Antibody Fv designs against a polymerase nucleotidyl transferase domain protein

A lysine on a target helix, contacted by both antibody chains, marked the binding site on this polymerase nucleotidyl transferase domain-containing protein from Pseudomonadota. All structures and binding outcomes here were computed predictions, and none was measured.

Target sequence: MYKGWPMIDLREKDRKAICALAASIFPKGAEIWAYGSRVKGTNHDTSDLDLVVRFPEQQSRAEGFSQLADFIEALRDSNIPIIVQVMAWHGIPEHFKTNIQSCYQVLWPVGSDDHG

Starting design: VH: EVQLVESGGGLVQPGGSLRLSCAASGFTFDISEMNWVRQAPGKGLEWVGEILIGDKYSTTHYAESVKGRFTISRDDSKNSLYLQMNSLKTEDTAVYYCARENLIIPKDSGPEEYDFPWGQGTTVTVSS VL: DIVMTQTPLSLSVTPGQPASISCKSSQSRVGSYADYDLNWVLQKPGQSPQRLIYEGSKRDSGVPDRFSGSGSGTDFTLKISRVEAEDVGVYYCMQEGRSNTFGQGTKLEIK

Predicted structure:
């Protein structure tokens, strides 16, 4: 149920674009979590979007690094009008993980709720 | 130049099925979101549904009027978009258009990459 | 579902005069900006639709600057500063968001 929307304060067009790009780059079983101001509701329309990518256990580090680099470059070189900051979950300090786990939303994969 | 060409329209009885195709050229199909839009005779435009990029994830969204009956698919190797229509009703009679939208556009792209091109349409008539 | 309501449904304009079409969304803005983009689409007689305006006010390539879009929240306007004979057709607003919805259309005719 999506009452009290939005859970991530992000233009729907940009959410669709980021999710579509993720689907073209990352394997099944990966997730992208949003955190920071756009999840807490303390953002402005120009605030950064803070993301972390969680890879499935079987993903090799080399493949994961390459996929993350491709994702970051495509976002940077795109028409998306805000800065998207992206980190890999396995590469961040434990206190950052704790902070993110206290307040996040799953950006991708998109749930199966069709609004057709 | 960008081209979208729909085909597969025709006359079908209520309860029948029909599959429409949309052949795309002049742009990079596998990074483009695709839409189906229809227009009943003498009526306005009605969005039918969309399919997001990549055949890794067949993320689709549909108008409520067609959910459960229509299925959108794509074949990026053939630059083709499809609409499978089942359990057709007389109110599905319309011209069906495909249309492209690019959600991710590289910064060095020309202004035409922001455009929303439409095909010429294909006519579906559902009648006894 | 979002309902988009256009007014007027029909317009008859003398060439060279301005025209204005309104579009109102049933759903207000959520968050720091709108959850949807507002587009304007023209269908000329006997032709496929063509988008004119996206993101409320940005023109598609090749669209003359006499077309301008404005508005925010739930209320949006398409203006044609000087109507020309080639502008006849039906104008639709379209919200683009989680799902997409067209207004019912405004037919523009030349007097």
């Amino acid at each position: 149920m999506y009452k009290g929307w939005p859970m991530i304060d992000l233009r729907e067009k940009d959410r669709k674009a980021i999710c579509a790009l993720a689907a073209s780059i990352f394997p099944k079983g990966a997730e992208i979590w949003a955190y920071g101001s756009r999840v807490k509701g303390t953002n402005h329309d120009t605030s950064d979007l803070d993301l972390v990518v969680r890879f499935p256990e079987q993903q090799s580090r080399a493949e994961g690094f390459s996929q993350l680099a491709d994702f970051i470059e495509a976002l940077r070189d795109s028409n998306i009008p805000i800065i998207v900051q992206v980190m890999a979950w396995h590469g961040i300090p434990e206190h950052f993980k704790t902070n993110i786990q206290s307040c996040y939303q799953v950006l991708w994969p998109v749930g199966s709720d069709d609004h057709g | 130049e960008v081209q979208l060409v729909e085909s597969g329209g025709g006359l079908v009885q209520p309860g029948g099925s029909l599959r429409l195709s949309c052949a795309a050229s002049g742009f990079t199909f596998d990074i483009s979101e695709m839409n189906w839009v229809r227009q009943a005779p003498g009526k306005g435009l009605e969005w039918v549904g969309e399919i997001l990029i990549g055949d890794k994830y067949s993320t689709t969204h549909y108008a409520e009027s067609v959910k459960g009956r229509f299925t959108i698919s794509r074949d990026d190797s053939k630059n083709s978009l499809y609409l499978q229509m089942n359990s057709l009703k007389t109110e599905d009679t319309a011209v069906y258009y495909c249309a492209r939208e690019n959600l991710i556009i590289p910064k060095d792209s020309g202004p035409e990459e922001y455009d929303f091109p439409w095909g010429q349409g294909t006519t579906v008539t559902v009648s006894s | 579902d979002i309902v988009m309501t256009q007014t007027p449904l029909s317009l008859s304009v003398t060439p060279g005069q301005p025209a204005s079409i309104s579009c109102k969304s049933s759903q207000s803005r959520v968050g720091s900006y709108a959850d949807y983009d507002l587009n304007w689409v023209l269908q000329k007689p006997g032709q496929s639709p063509q988008r004119l305006i996206y993101e409320g006010s940005k023109r598609d390539s090749g669209v003359p600057d006499r077309f301008s879009g404005s508005g925010s929240g739930t209320d949006f306007t398409l203006k044609i500063s000087r109507v020309e004979a080639e502008d006849v057709g039906v104008y639709y607003c379209m919200q683009e968001g989680r799902s997409n919805t067209f207004g019912q259309g405004t037919k523009l005719e030349i007097k």

Numbering is sequential along each chain. Binder residues carry VH or VL, and all others belong to the target. At the start, the lysine, K16, formed a salt bridge with VH E50. VH Y57 lay against A23, K28 and W108, CDR-H3 reached A17, L21 and R76 to N79, and CDR-L1 followed D9 to R11.

Trial 1 made VL G31→Y, VL Y33→A and VL R98→Q, and the predicted effect was negative. VL Y33 had rested on L10, R11 and D45 and hydrogen-bonded to the backbone of L10 and R11. Alanine lacks both ring and hydroxyl, a plausible cost, but the variant could not be placed reliably and no change was isolated.

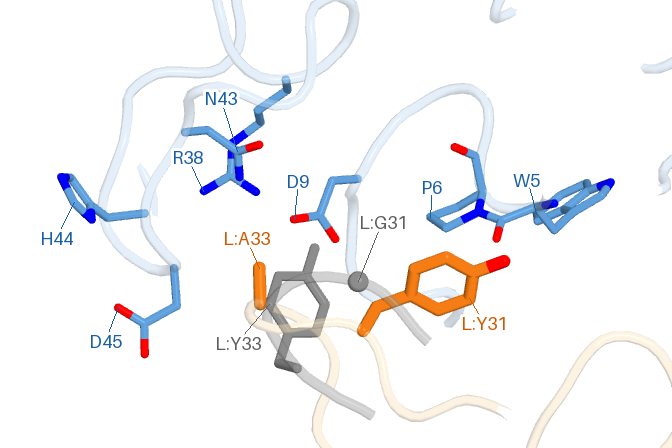
VL Y33→A and VL G31→Y overlaid on the earlier pose near P6, D9 and D45, with old side chains gray, new ones orange and target residues blue. These views use one predicted model apiece and draw its polar contacts as dashes; only those that persist from model to model count as bonds in the text.

Trial 2, with VH Y57→G, VH I104→V and VL S99→P, gave a poorer predicted binder than the start. Glycine gave up the tyrosine's packing against A23, K28 and W108, whereas valine still reached A17 and L21, and VL position 99 had no steady contact either way. The missing ring seemed the likeliest cause, although VL G97 also lost its hydrogen bond to K16.

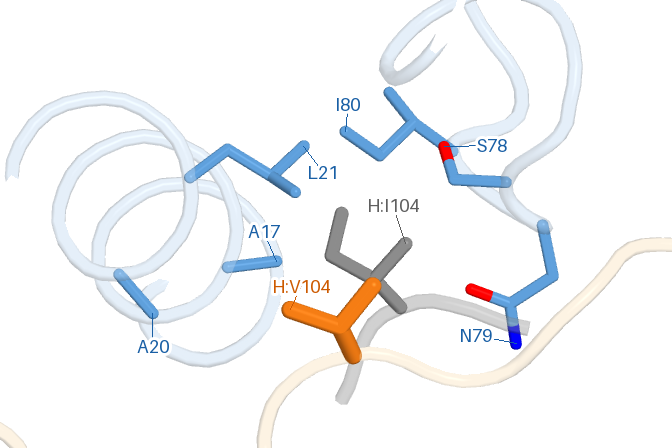
VH I104→V beside A17, L21 and N79.

Trial 3 paired VH I104→Y with VL S32→R and was computed to be unfavorable. The isoleucine had touched A17 and L21, and the serine had hydrogen-bonded to D9. Both replacements were bulkier, but with no dependable model of the complex, contacts could not explain the result.

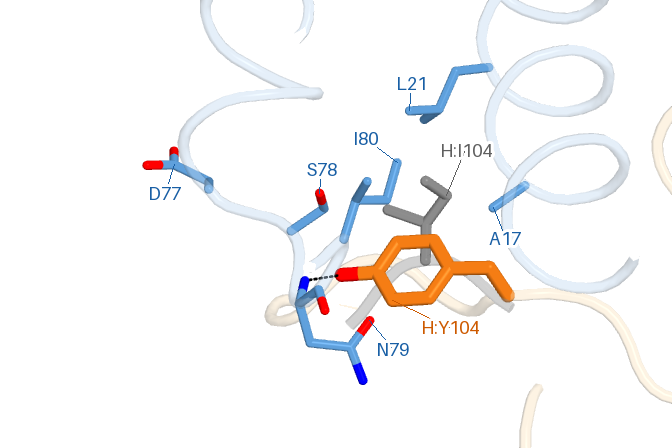
VH I104→Y near A17, L21 and S78.

Trial 4 combined VH Y57→P, VL D35→L, VL R98→H and VL N100→D, and was predicted to be very harmful. The binder's placement became uncertain. Proline removed the ring that had met W108 and may have distorted CDR-H2. Any relief from removing the positive charge of VL R98 near R15 did not rescue the set.

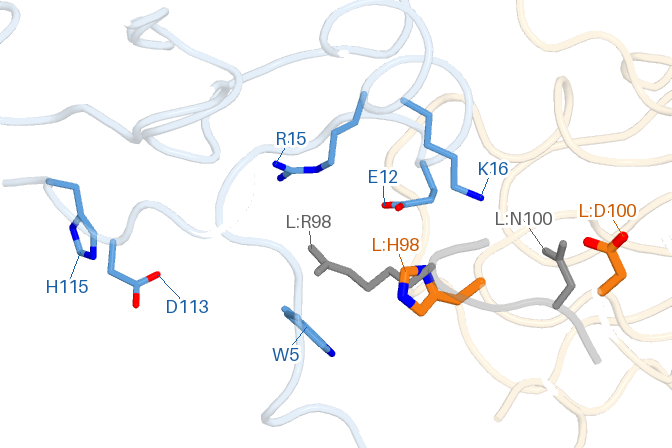
VL R98→H and VL N100→D near W5, R15 and K16.

Trial 5 introduced VH D55→S, VH N102→P, VL V30→F and VL S99→Q, giving a better predicted binder that became the running best. Where VL V30 had touched P6, the larger phenylalanine spread across M1, M7, I8 and D9. VH S55 packed and hydrogen-bonded at S24, where the aspartate had made no lasting contact. These two seemed the likeliest contributors, though the other changes, which had no steady partners, could have shaped their loops.

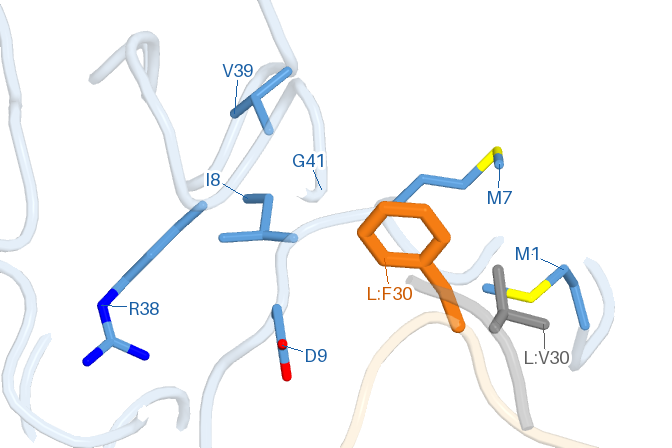
VL V30→F among M1, M7, I8 and D9, with the old binder overlaid on the new pose.

Trial 6 made VH E33→L, VH I104→Y and VL S32→R; the predicted effect was positive, and all were carried forward. VH Y104 kept contact with L21, extended to A74 and S78, and hydrogen-bonded to the A74 backbone. VL R32 formed salt bridges with D9 and D45, while VH L33 gave up one with K16. The same tyrosine and arginine had been unfavorable in trial 3, so their value apparently depended on VH L33 or the changes from trial 5.

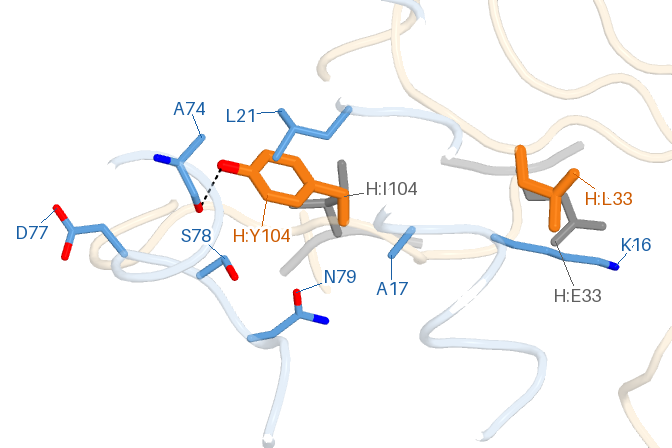
VH I104→Y and VH E33→L with K16, L21, A74 and S78.

Trial 7, comprising VH I31→W, VH I105→S and VL R98→E, was computed to be strongly unfavorable. The binder shifted on the target. VH I105 had packed against N79 and held it through backbone hydrogen bonds, but the serine touched P81 instead. VH W31 left A20 and reached S78 and N79, possibly displacing CDR-H3. VL E98 kept the arginine's contact with W5.

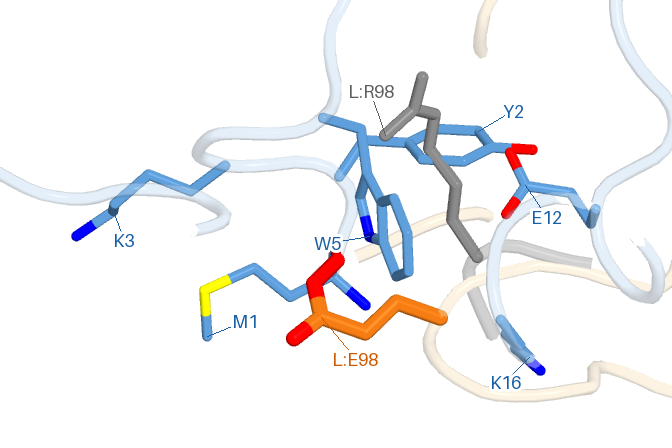
VL R98→E near W5, E12 and K16.

Trial 8 tried VH K56→F, VH P106→N and VL Y36→T, which together were predicted to be harmless but no improvement, and were not kept. VH F56 met A23, S24 and I25, where the lysine then had no steady contact. VL T36 still touched R11, and VH N106 only grazed the target. VH L103 lost its contacts with K13, A17 and N79, perhaps cancelling the gains.

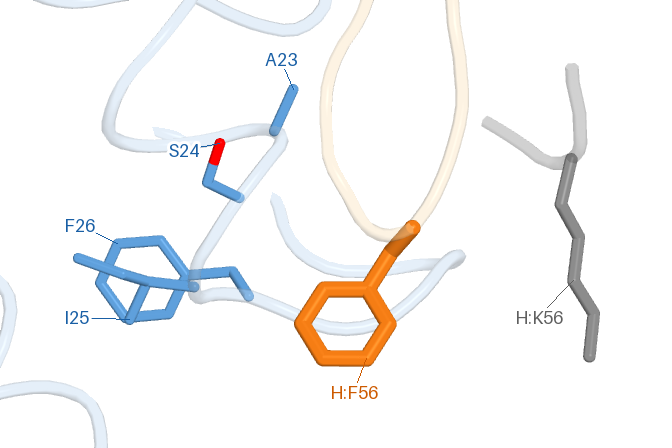
VH K56→F beside A23, S24 and I25, with the old binder overlaid on the new pose.

Trial 9 made VH K107→R and the reversion VL R32→S, a pair predicted to be helpful, and this became the running best. VH R107 retained the lysine's contacts with D77 and added a salt bridge there, plus a hydrogen bond to the R76 backbone. Arginine's broad guanidinium group suits such multiple partners. VL S32 traded the salt bridges to D9 and D45 for a backbone hydrogen bond to D9, suggesting that those bridges were dispensable.

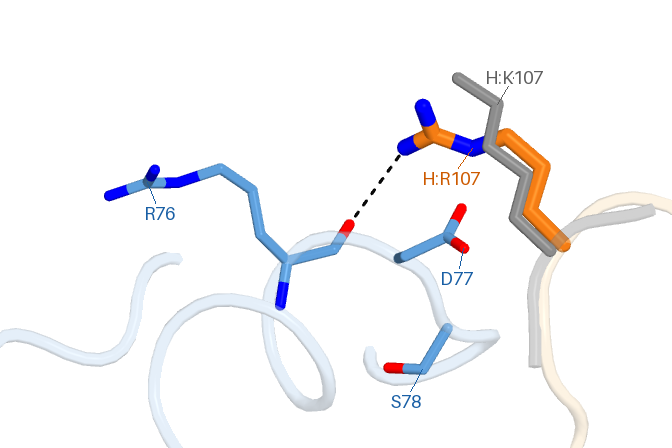
VH K107→R with R76, D77 and S78.

Trial 10 brought in VH I31→W, VH Y57→L and VL Y33→H, yielding a much poorer predicted binder. VH L57 only brushed A23 and W108 and lost the tyrosine's hydrogen bonds to the F26 and K28 backbone. VL H33 scarcely reached D45, whereas its predecessor had covered D9 to R11 and bonded to R38 and D45. VH W31 again lost A20. Both tyrosine sites appeared to suit a long ring with a polar tip.

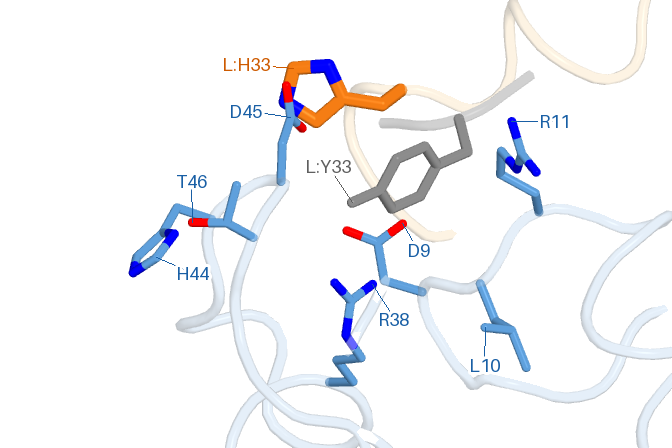
VL Y33→H near D9, R11, R38 and D45.

Trial 11 made VH L52→E, VH L103→Y, VL E96→R and VL R98→W, with a strongly negative predicted effect. No reliable arrangement of the complex emerged. VH L52 had lain against K16, C19 and A20, and VH L103 against K13, K16 and A17. Charge or extra bulk may have fitted poorly on this closely covered helix, but the cause remained unresolved.

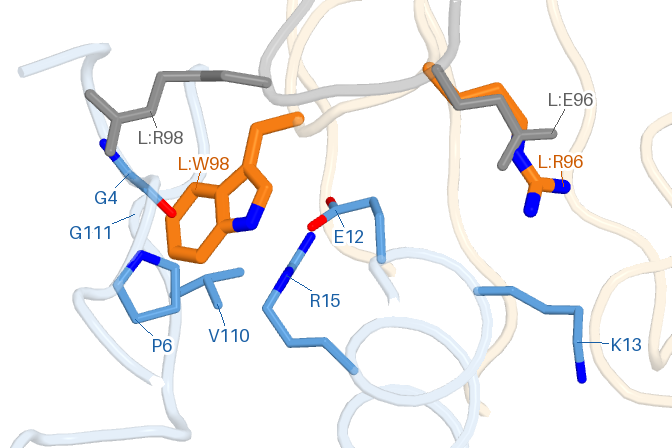
VL R98→W and VL E96→R near E12, K13 and R15.

Trial 12 combined VH I31→D, VH K56→L, VH Y57→G and VL F30→V, and was computed to be highly unfavorable. The binder moved, and VH D31, VH G57 and VL V30 kept none of their predecessors' packing. VH K56, which in the running best engaged A23, S24 and I25, gave way to a leucine touching C19. Removing so much nonpolar contact probably loosened the fit.

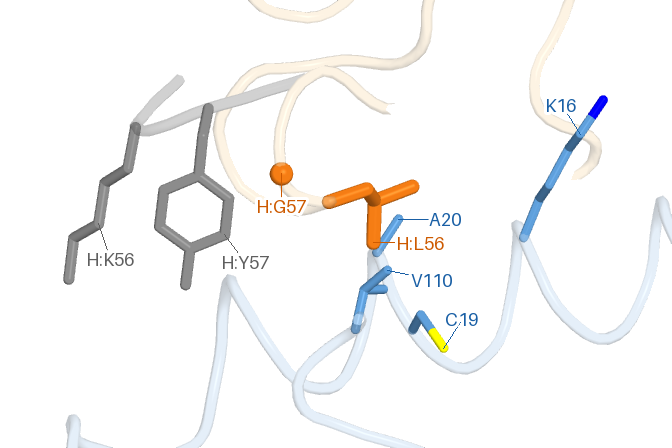
VH K56→L and VH Y57→G near K16, C19 and A20, with the old binder overlaid on the new pose.

Trial 13 paired VH Y57→E with VH P106→A and was predicted to be severely harmful. The variant had no trustworthy placement. Glutamate would be a poor substitute for a ring lying on A23, K28 and W108. The proline had only skimmed D77 and S78, though it may have stiffened CDR-H3.

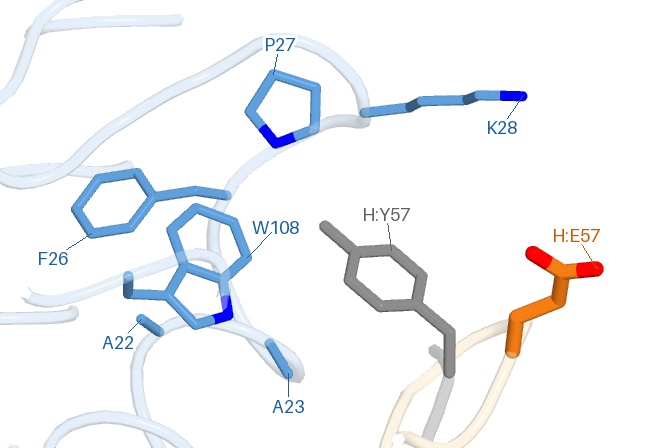
VH Y57→E beside A23, K28 and W108.

Trial 14, with VH K56→L and VL F30→V, produced a far poorer predicted binder. The leucine lost the lysine's hold on A23 to I25, and the valine left M7 to D9 and merely grazed P6. This pair therefore did great predicted damage even without the other changes of trial 12, although their separate shares were unknown.

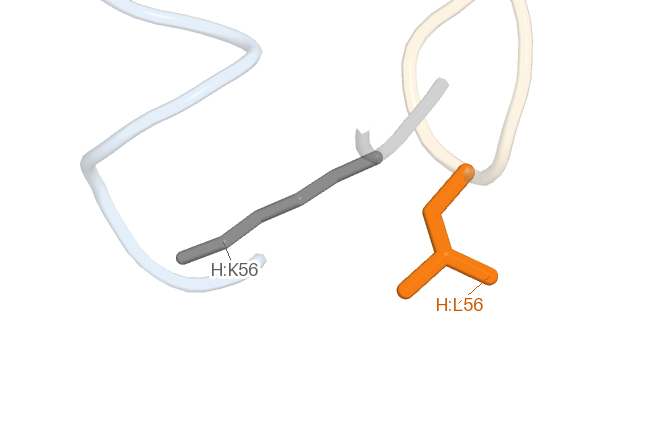
VH K56→L, with the old binder overlaid on the new pose.

The overall best came from trial 9 and was a far better predicted binder than the start, with a moderately confident modelled interface. It carried VH E33→L, VH D55→S, VH N102→P, VH I104→Y, VH K107→R, VL V30→F and VL S99→Q.

Final design: VH: EVQLVESGGGLVQPGGSLRLSCAASGFTFDISLMNWVRQAPGKGLEWVGEILIGSKYSTTHYAESVKGRFTISRDDSKNSLYLQMNSLKTEDTAVYYCAREPLYIPRDSGPEEYDFPWGQGTTVTVSS VL: DIVMTQTPLSLSVTPGQPASISCKSSQSRFGSYADYDLNWVLQKPGQSPQRLIYEGSKRDSGVPDRFSGSGSGTDFTLKISRVEAEDVGVYYCMQEGRQNTFGQGTKLEIK

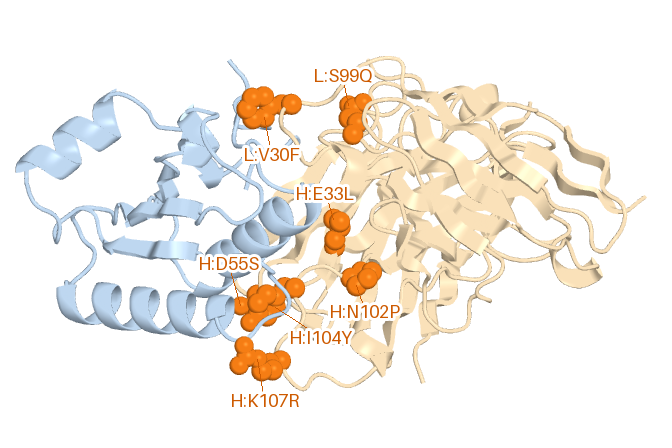
The final complex, with the target pale blue, the binder pale orange and side chains that differ from the start as orange spheres.

The predictions favored nonpolar side chains along the K13 to L21 helix, supplied by VH I31, VH L52 and VH L103, with acidic VH E50 paired to K16. Around these they favored aromatic rings: VH Y57 at W108, VH Y104 between L21 and A74, VL F30 along M7 to D9, and VL Y33 at D9 to R11. Polar contacts came from VH S55 and VH K56 at A23 to I25, the VH I105 backbone at N79, and VH R107 at D77.

Because changes came in groups, each preference was an inference. The predictions argued most consistently against replacing VH Y57 or VL Y33. They also disfavored sets that shrank VL F30 while replacing VH K56, put tryptophan or aspartate at VH position 31, or brought charge and bulk to the leucines facing the helix.